# Side-chain swaps in a nanobody against an AtuA-like ferredoxin-fold protein

The target is a bacterial AtuA-like ferredoxin-fold domain-containing protein, or possibly one domain of it.

Target sequence: MRVMLHEVAHCRAGDKGDTSILSLFPFDDRHFADLEREVTTERVREHLAGQVRGEVVRYVLPKLCALQFRCRQALDGGVTTSLALDTHGKGMSSRLLAMEIELSG

The site centres on the target's strand from Arg58 to Leu61 and the helical stretch from Pro62 to Leu64. Other strands contribute Arg12, Ser23, Phe25 and Gln68. The binder is a 120-residue nanobody, numbered sequentially rather than by an antibody scheme.

Starting sequence: EVQLVESGGRLVRTGGSLRLSCAASGLVSDNYYSSWFRQAPGKEREVVADISGSDGSTWHADFVKGRFTISRDNAKNTVYLQMNSLKPEDTAVYYCARYYSEWHLAIMHWGQGTQVTVSS

Predicted complex (target, then binder):
């Protein structure tokens, strides 16, 4: 079953220096395995390409049932003031949540 | 602020054993988690084992199950990783982490890492 990530998960962004930190939590822990399989560093980097120029690193946090992404050389808090009006216009957490994923069950 | 200091990493032979320690300074809370991660050169940092501060329940990655055991000593504010039956593919820098959730943001603290090298 294909769903948008925001239908099954919550994501919040934080910052440290030039690094954006995205914490992704499923609403239901039963979906954690699907998130881990589907929300890879490659897909995150591709999906946030307009906002992240550097490395994306993923941490799997099993007891918290969460994924954390550290996105280096990122625009702080996403792009809020870009005059280009291009791929920006939403925060990084909102943009990540627009990813489509496959649920196994 | 929480500070984490790992110790115990060294060179060992295949089949050997090693115990890593992670001493934390700072407030002990029932709402935290502690983990060991490892990172080999050119690879992503991967979780090895995890322990809940609230109920002491543990989780171990399949690739170490039966060989590694996470444990804690709350009186010493210290988390351990007992590593048995070591293999060359276990060679990595091992990091301890302490983390918790605040308003759906995972707050993580990392140690500096300790090198484990397993020779054939």

All structures and binding changes here are computed predictions, with nothing measured at the bench. Each step tests one swap against the working design, meaning the best sequence so far.

## 1. S52W

The predicted verdict on S52W is a much poorer binder. Ser52 in CDR2 only grazes the target's Lys63, and with tryptophan there is no reliable model of the complex. The bulky indole may not fit beside that lysine, and serine stays.

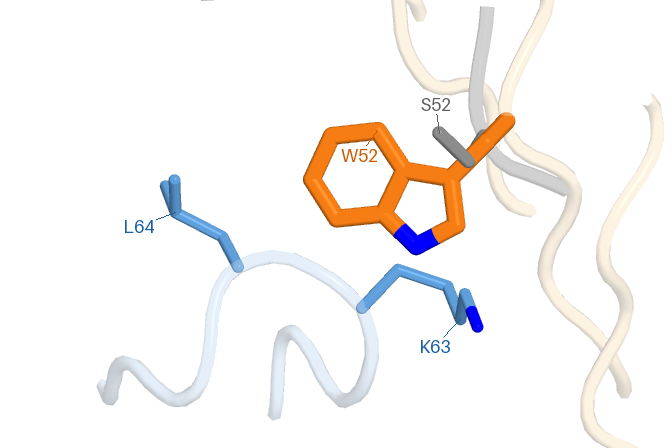
S52W overlaid on the earlier pose near target Lys63 and Leu64, with the old side chain gray, the new one orange and target residues blue. Here and below, any dashes link polar atoms that lie close in one sampled model; some don't hold up in repeat predictions, and the text doesn't count them.

## 2. L105W

Should L105W be adopted, the target is expected to be held far more weakly, so leucine is kept. Leu105 in CDR3 rests against the target's Arg12, whose long carbon stem offers a nonpolar surface. The variant cannot be placed with confidence, perhaps because a large, rigid ring crowds that spot.

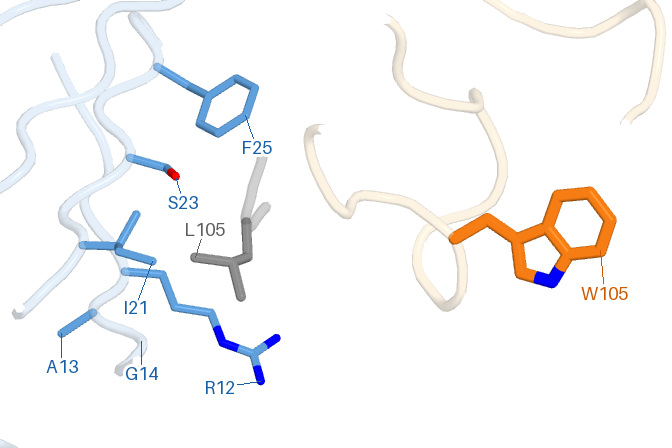
L105W overlaid on the earlier pose, with target Arg12, Ser23 and Phe25.

## 3. D50N

The D50N variant is predicted to bind far more weakly than the working design. Asp50 in CDR2 touches the target's Pro62 and Lys63 and hydrogen bonds to the Lys63 backbone. Asparagine is nearly the same size, yet leaves the binding mode uncertain. That suggests the negative charge matters, by strengthening the hydrogen bond or complementing the lysine. Aspartate stays.

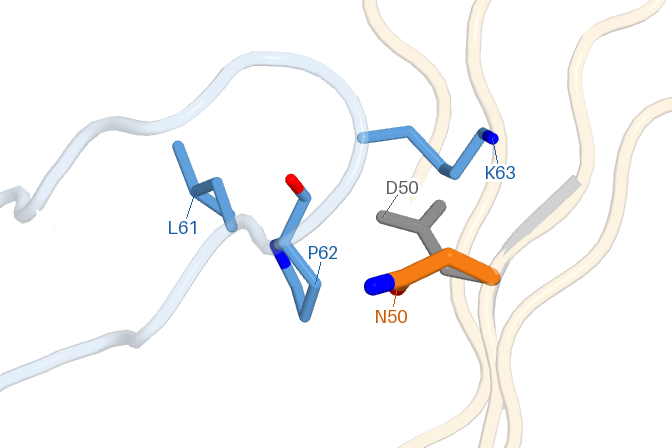
D50N overlaid on the earlier pose, with target Leu61, Pro62 and Lys63.

## 4. W59L

If you make W59L, predicted binding goes down, so tryptophan remains. Trp59 in CDR2 lies against the target's Pro62 and Lys63, and a flat aromatic face suits both a proline ring and a lysine stem. Leucine probably covers them less well, though its placement is too uncertain to tell.

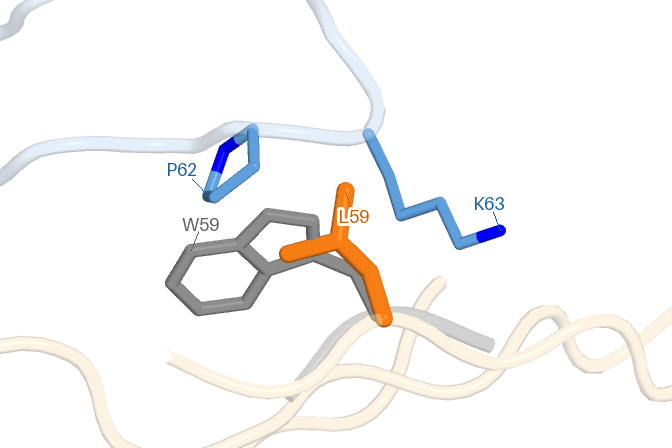
W59L beside target Pro62 and Lys63.

## 5. A106N

The binder bearing A106N falls far behind the working design in the prediction and is dropped. Ala106 in CDR3 uses its backbone to hydrogen bond with the target's Ser23 and Gln68. The variant gives no dependable structure, but a polar amide may be poorly accommodated near the target's Phe25, Leu61 and Leu64.

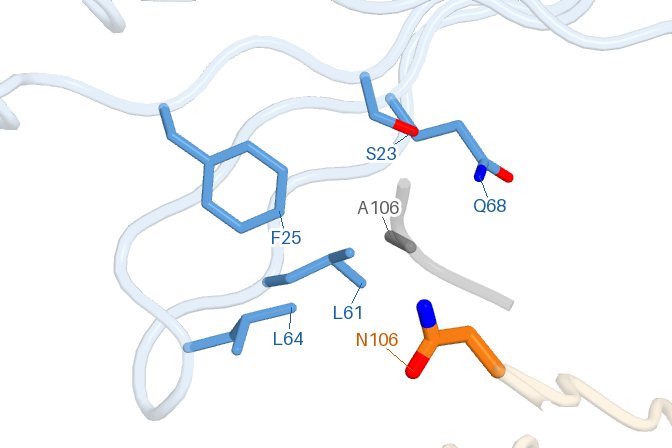
A106N overlaid on the earlier pose, with target Ser23, Phe25, Leu61, Leu64 and Gln68.

## 6. Y33I

With Y33I, binding is expected to decrease sharply, so tyrosine stays. Tyr33 in CDR1 leans on the target's Lys63 and Leu64, while the isoleucine variant has no trustworthy bound arrangement. Hydrophobicity alone seems insufficient here, and the ring's reach and flat shape may be needed.

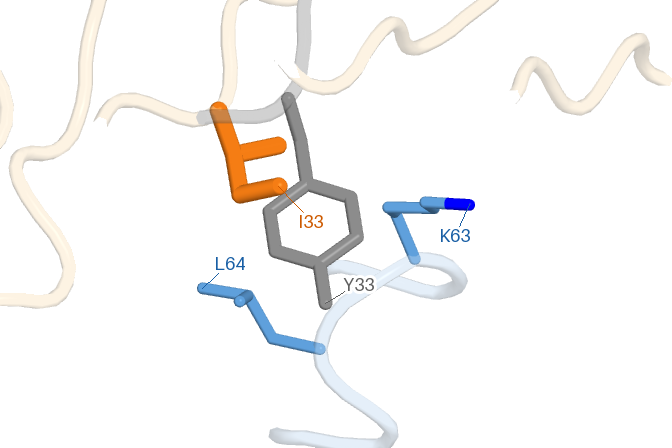
Y33I beside target Lys63 and Leu64.

## 7. Y99V

For Y99V, the computed verdict is a badly impaired binder. Tyr99 in CDR3 covers the target's Leu61 and Leu64. Valine is plausibly too short to span them, although the variant's contacts cannot be read reliably. The working design keeps tyrosine.

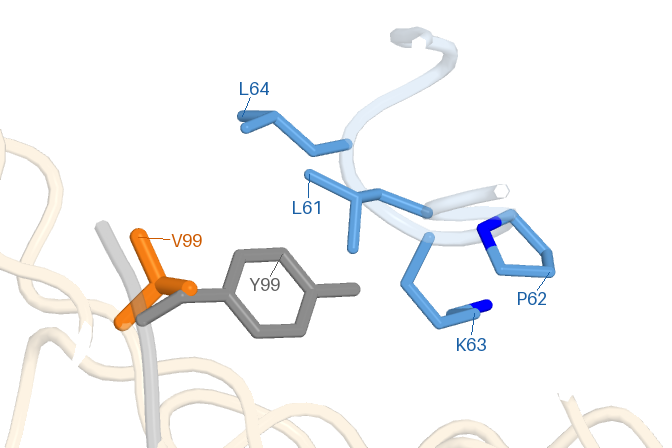
Y99V overlaid on the earlier pose, with target Leu61 through Leu64.

## 8. H104G

Adopt H104G and the target is predicted to be held more tightly. His104 in CDR3 hydrogen bonds to the target's His10 and presses against His10 and Phe25, whereas glycine only brushes the target's Arg12, Ser23 and Phe25.

Losing those contacts does not explain the gain. Glycine may relieve crowding, or allow a backbone turn that is costly for residues with a side chain. H104G enters the working design.

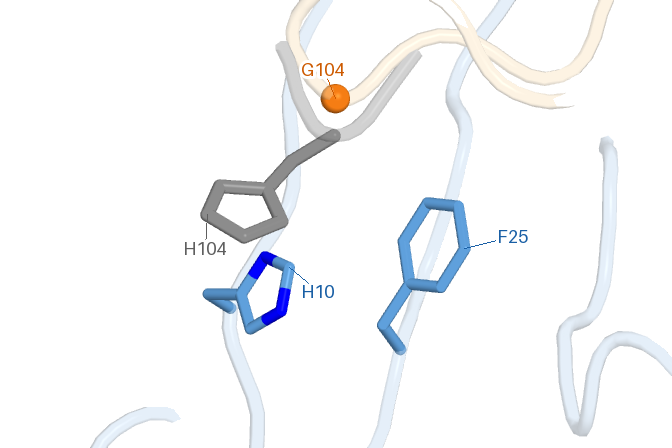
H104G beside target His10 and Phe25.

## 9. W103D

The W103D variant is expected to bind more strongly than the working design, and it is carried forward. Before and after, this CDR3 residue hydrogen bonds through its backbone to the target's Arg12, so the contacts give no clear reason. Aspartate might benefit from the nearby positive charge, or the loop might simply do better without a large hydrophobic ring.

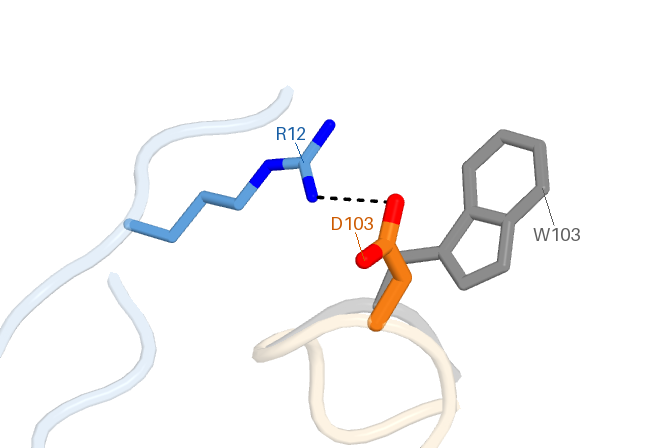
W103D beside target Arg12.

## 10. S52Y

If you make S52Y, modelled binding drops steeply. Serine's light touch on the target's Lys63 gives way to a complex with no dependable geometry. Tyrosine and tryptophan fare alike here, which points to limited room at this CDR2 position. Ser52 is retained.

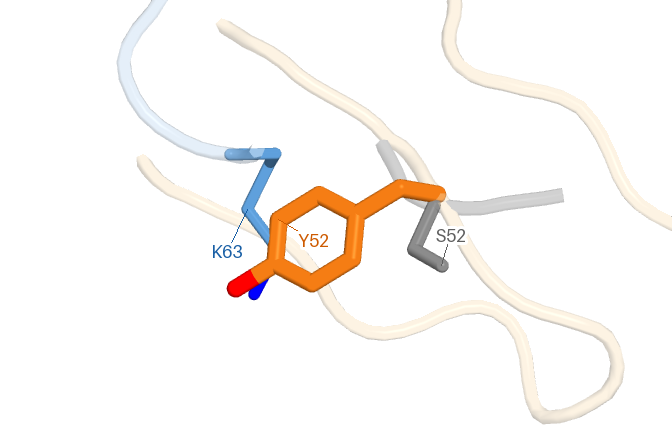
S52Y overlaid on the earlier pose, with target Lys63.

## 11. Y99H

The binder bearing Y99H is predicted to underperform the working design by a wide margin. Histidine still meets the target's Leu61 but no longer reaches Leu64. Elsewhere, the binder's Arg45, Asp50 and Ser101 lose their packing against the target's Tyr59, Pro62 and Leu64, respectively. A smaller, more polar ring seems to unsettle the wider interface, and the swap is discarded.

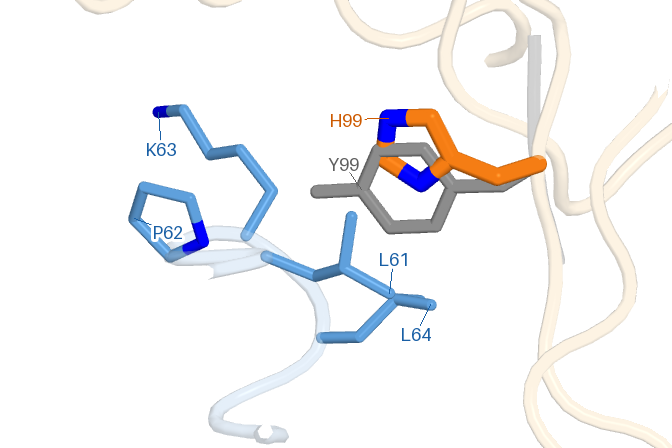
Y99H beside target Leu61 through Leu64.

## 12. Y99F

Once Y99F is in place, binding is expected to fall far below that of the working design. Phenylalanine keeps the ring that tyrosine lays on the target's Leu61 and Leu64, yet no convincing complex emerges. Only the hydroxyl is missing, so it appears to matter, though tyrosine's contacts do not show why. Tyr99 stays.

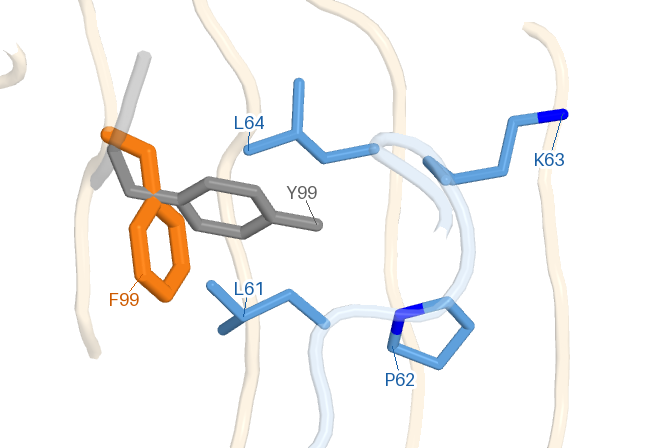
Y99F overlaid on the earlier pose, with target Leu61 through Leu64.

## 13. D103Q

The predicted verdict on D103Q is a roughly equivalent binder, so Asp103 remains. Glutamine preserves the backbone hydrogen bond to the target's Arg12. Since a neutral residue does about as well, the gain in step 9 probably owes more to replacing tryptophan with something smaller and polar than to charge.

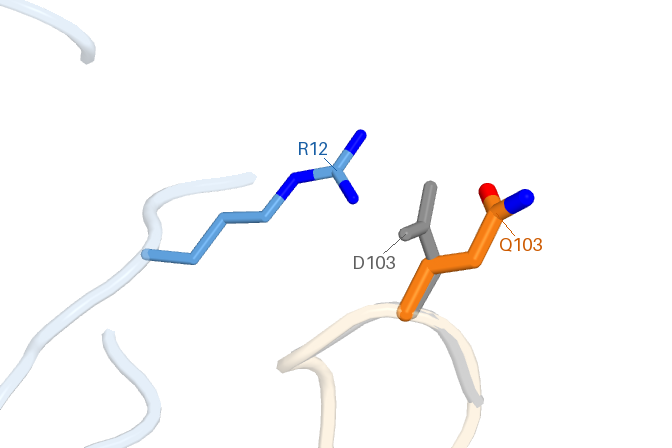
D103Q beside target Arg12.

## 14. D103E

Should D103E be adopted, the target is expected to be held about as tightly. Glutamate keeps the backbone hydrogen bond and adds a salt bridge to the target's Arg12. The cost of desolvating the charges and ordering a flexible side chain may cancel the attraction. The working design keeps aspartate.

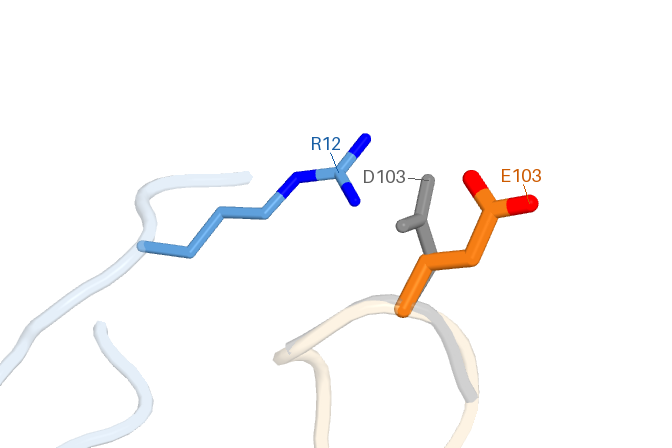
D103E beside target Arg12.

## 15. Y33D

The Y33D variant is predicted to bind much more weakly and is set aside. Aspartate still touches the target's Lys63 but gives up Leu64. Contacts around that lysine also shift: the binder's Ser52 now packs against it and Tyr99 hydrogen bonds to its backbone, while Trp59 loses contact with it. Together with Y33I, this suggests that position 33 needs a broad ring, for which an opposite charge near the lysine is no substitute.

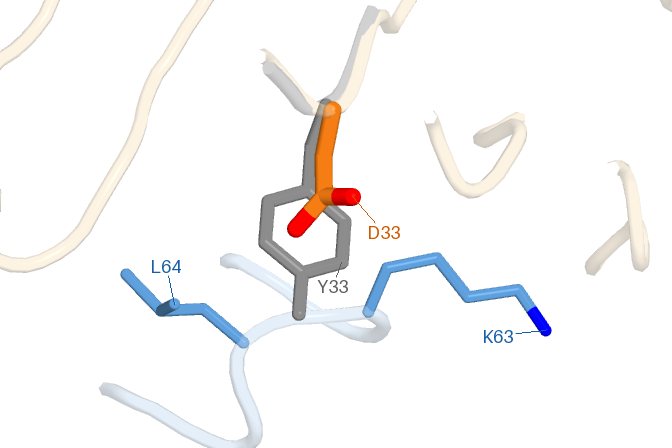
Y33D beside target Lys63 and Leu64.

## 16. M108L

Make M108L and computed binding goes down a long way. Met108 in CDR3 contacts the target's Tyr59, Leu61 and Gln68, and leucine misses Gln68. The binder's Phe37 also comes off target Tyr59, while Asp50 loses both its Pro62 contact and its hydrogen bond to the Lys63 backbone. Branched leucine may shift how the nanobody sits where slender, flexible methionine can adapt. Methionine is kept.

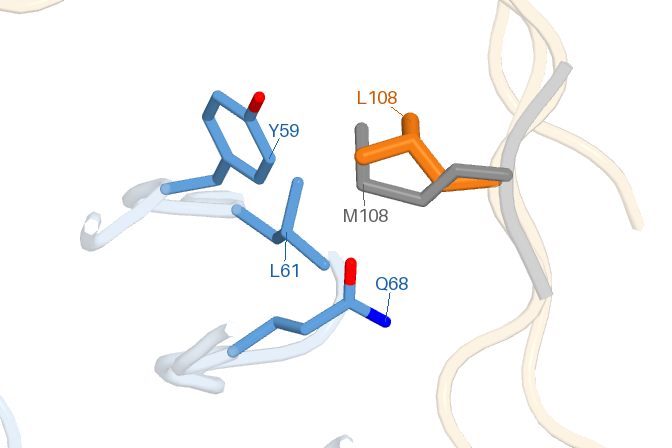
M108L beside target Tyr59, Leu61 and Gln68.

## 17. A106I

The binder bearing A106I is predicted to outperform the working design, and the swap is kept. The backbone hydrogen bonds to the target's Ser23 and Gln68 persist, and isoleucine adds packing against both, as well as Phe25, Leu61 and Leu64. It appears to fill a largely hydrophobic hollow that alanine leaves open. Similarly sized asparagine does badly in step 5, albeit in an earlier design, so the added bulk probably has to be nonpolar.

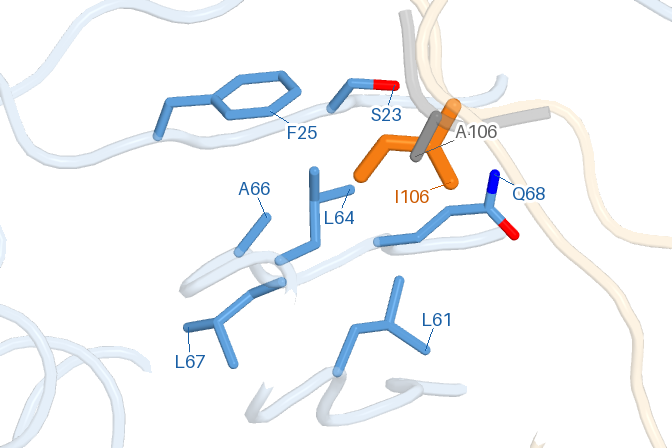
A106I among target Ser23, Phe25, Leu61, Leu64 and Gln68.

## What this target wants from a binder

The top-ranked design combines W103D, H104G and A106I. It is predicted to bind far better than the start, with a confidently modelled interface.

Final sequence: EVQLVESGGRLVRTGGSLRLSCAASGLVSDNYYSSWFRQAPGKEREVVADISGSDGSTWHADFVKGRFTISRDNAKNTVYLQMNSLKPEDTAVYYCARYYSEDGLIIMHWGQGTQVTVSS

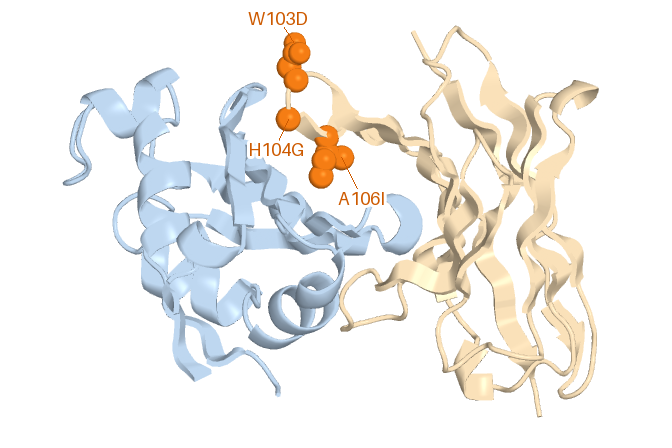
The final complex, with the target pale blue, the binder pale orange and side chains that differ from the start as orange spheres.

The predictions favor broad coverage of the target from Tyr59 to Leu64. On the binder, that means tyrosines at 33 and 99, tryptophan at 59, charged aspartate at 50 and flexible methionine at 108. Framework residues Phe37, Arg45, Val47 and Trp110 also contact this stretch, although no swap tests them.

In CDR3, they favor hydrophobic isoleucine at 106 with its backbone hydrogen bonds intact, leucine at 105 and glycine at 104. Position 103 is more tolerant, with aspartate, glutamate and glutamine performing about alike.

They disfavor large aromatics at binder position 52, tryptophan at 103 or 105, and a polar amide at 106. Be wary of conservative-looking swaps in the core of the interface too, since D50N, Y99F and M108L each carry a large predicted cost.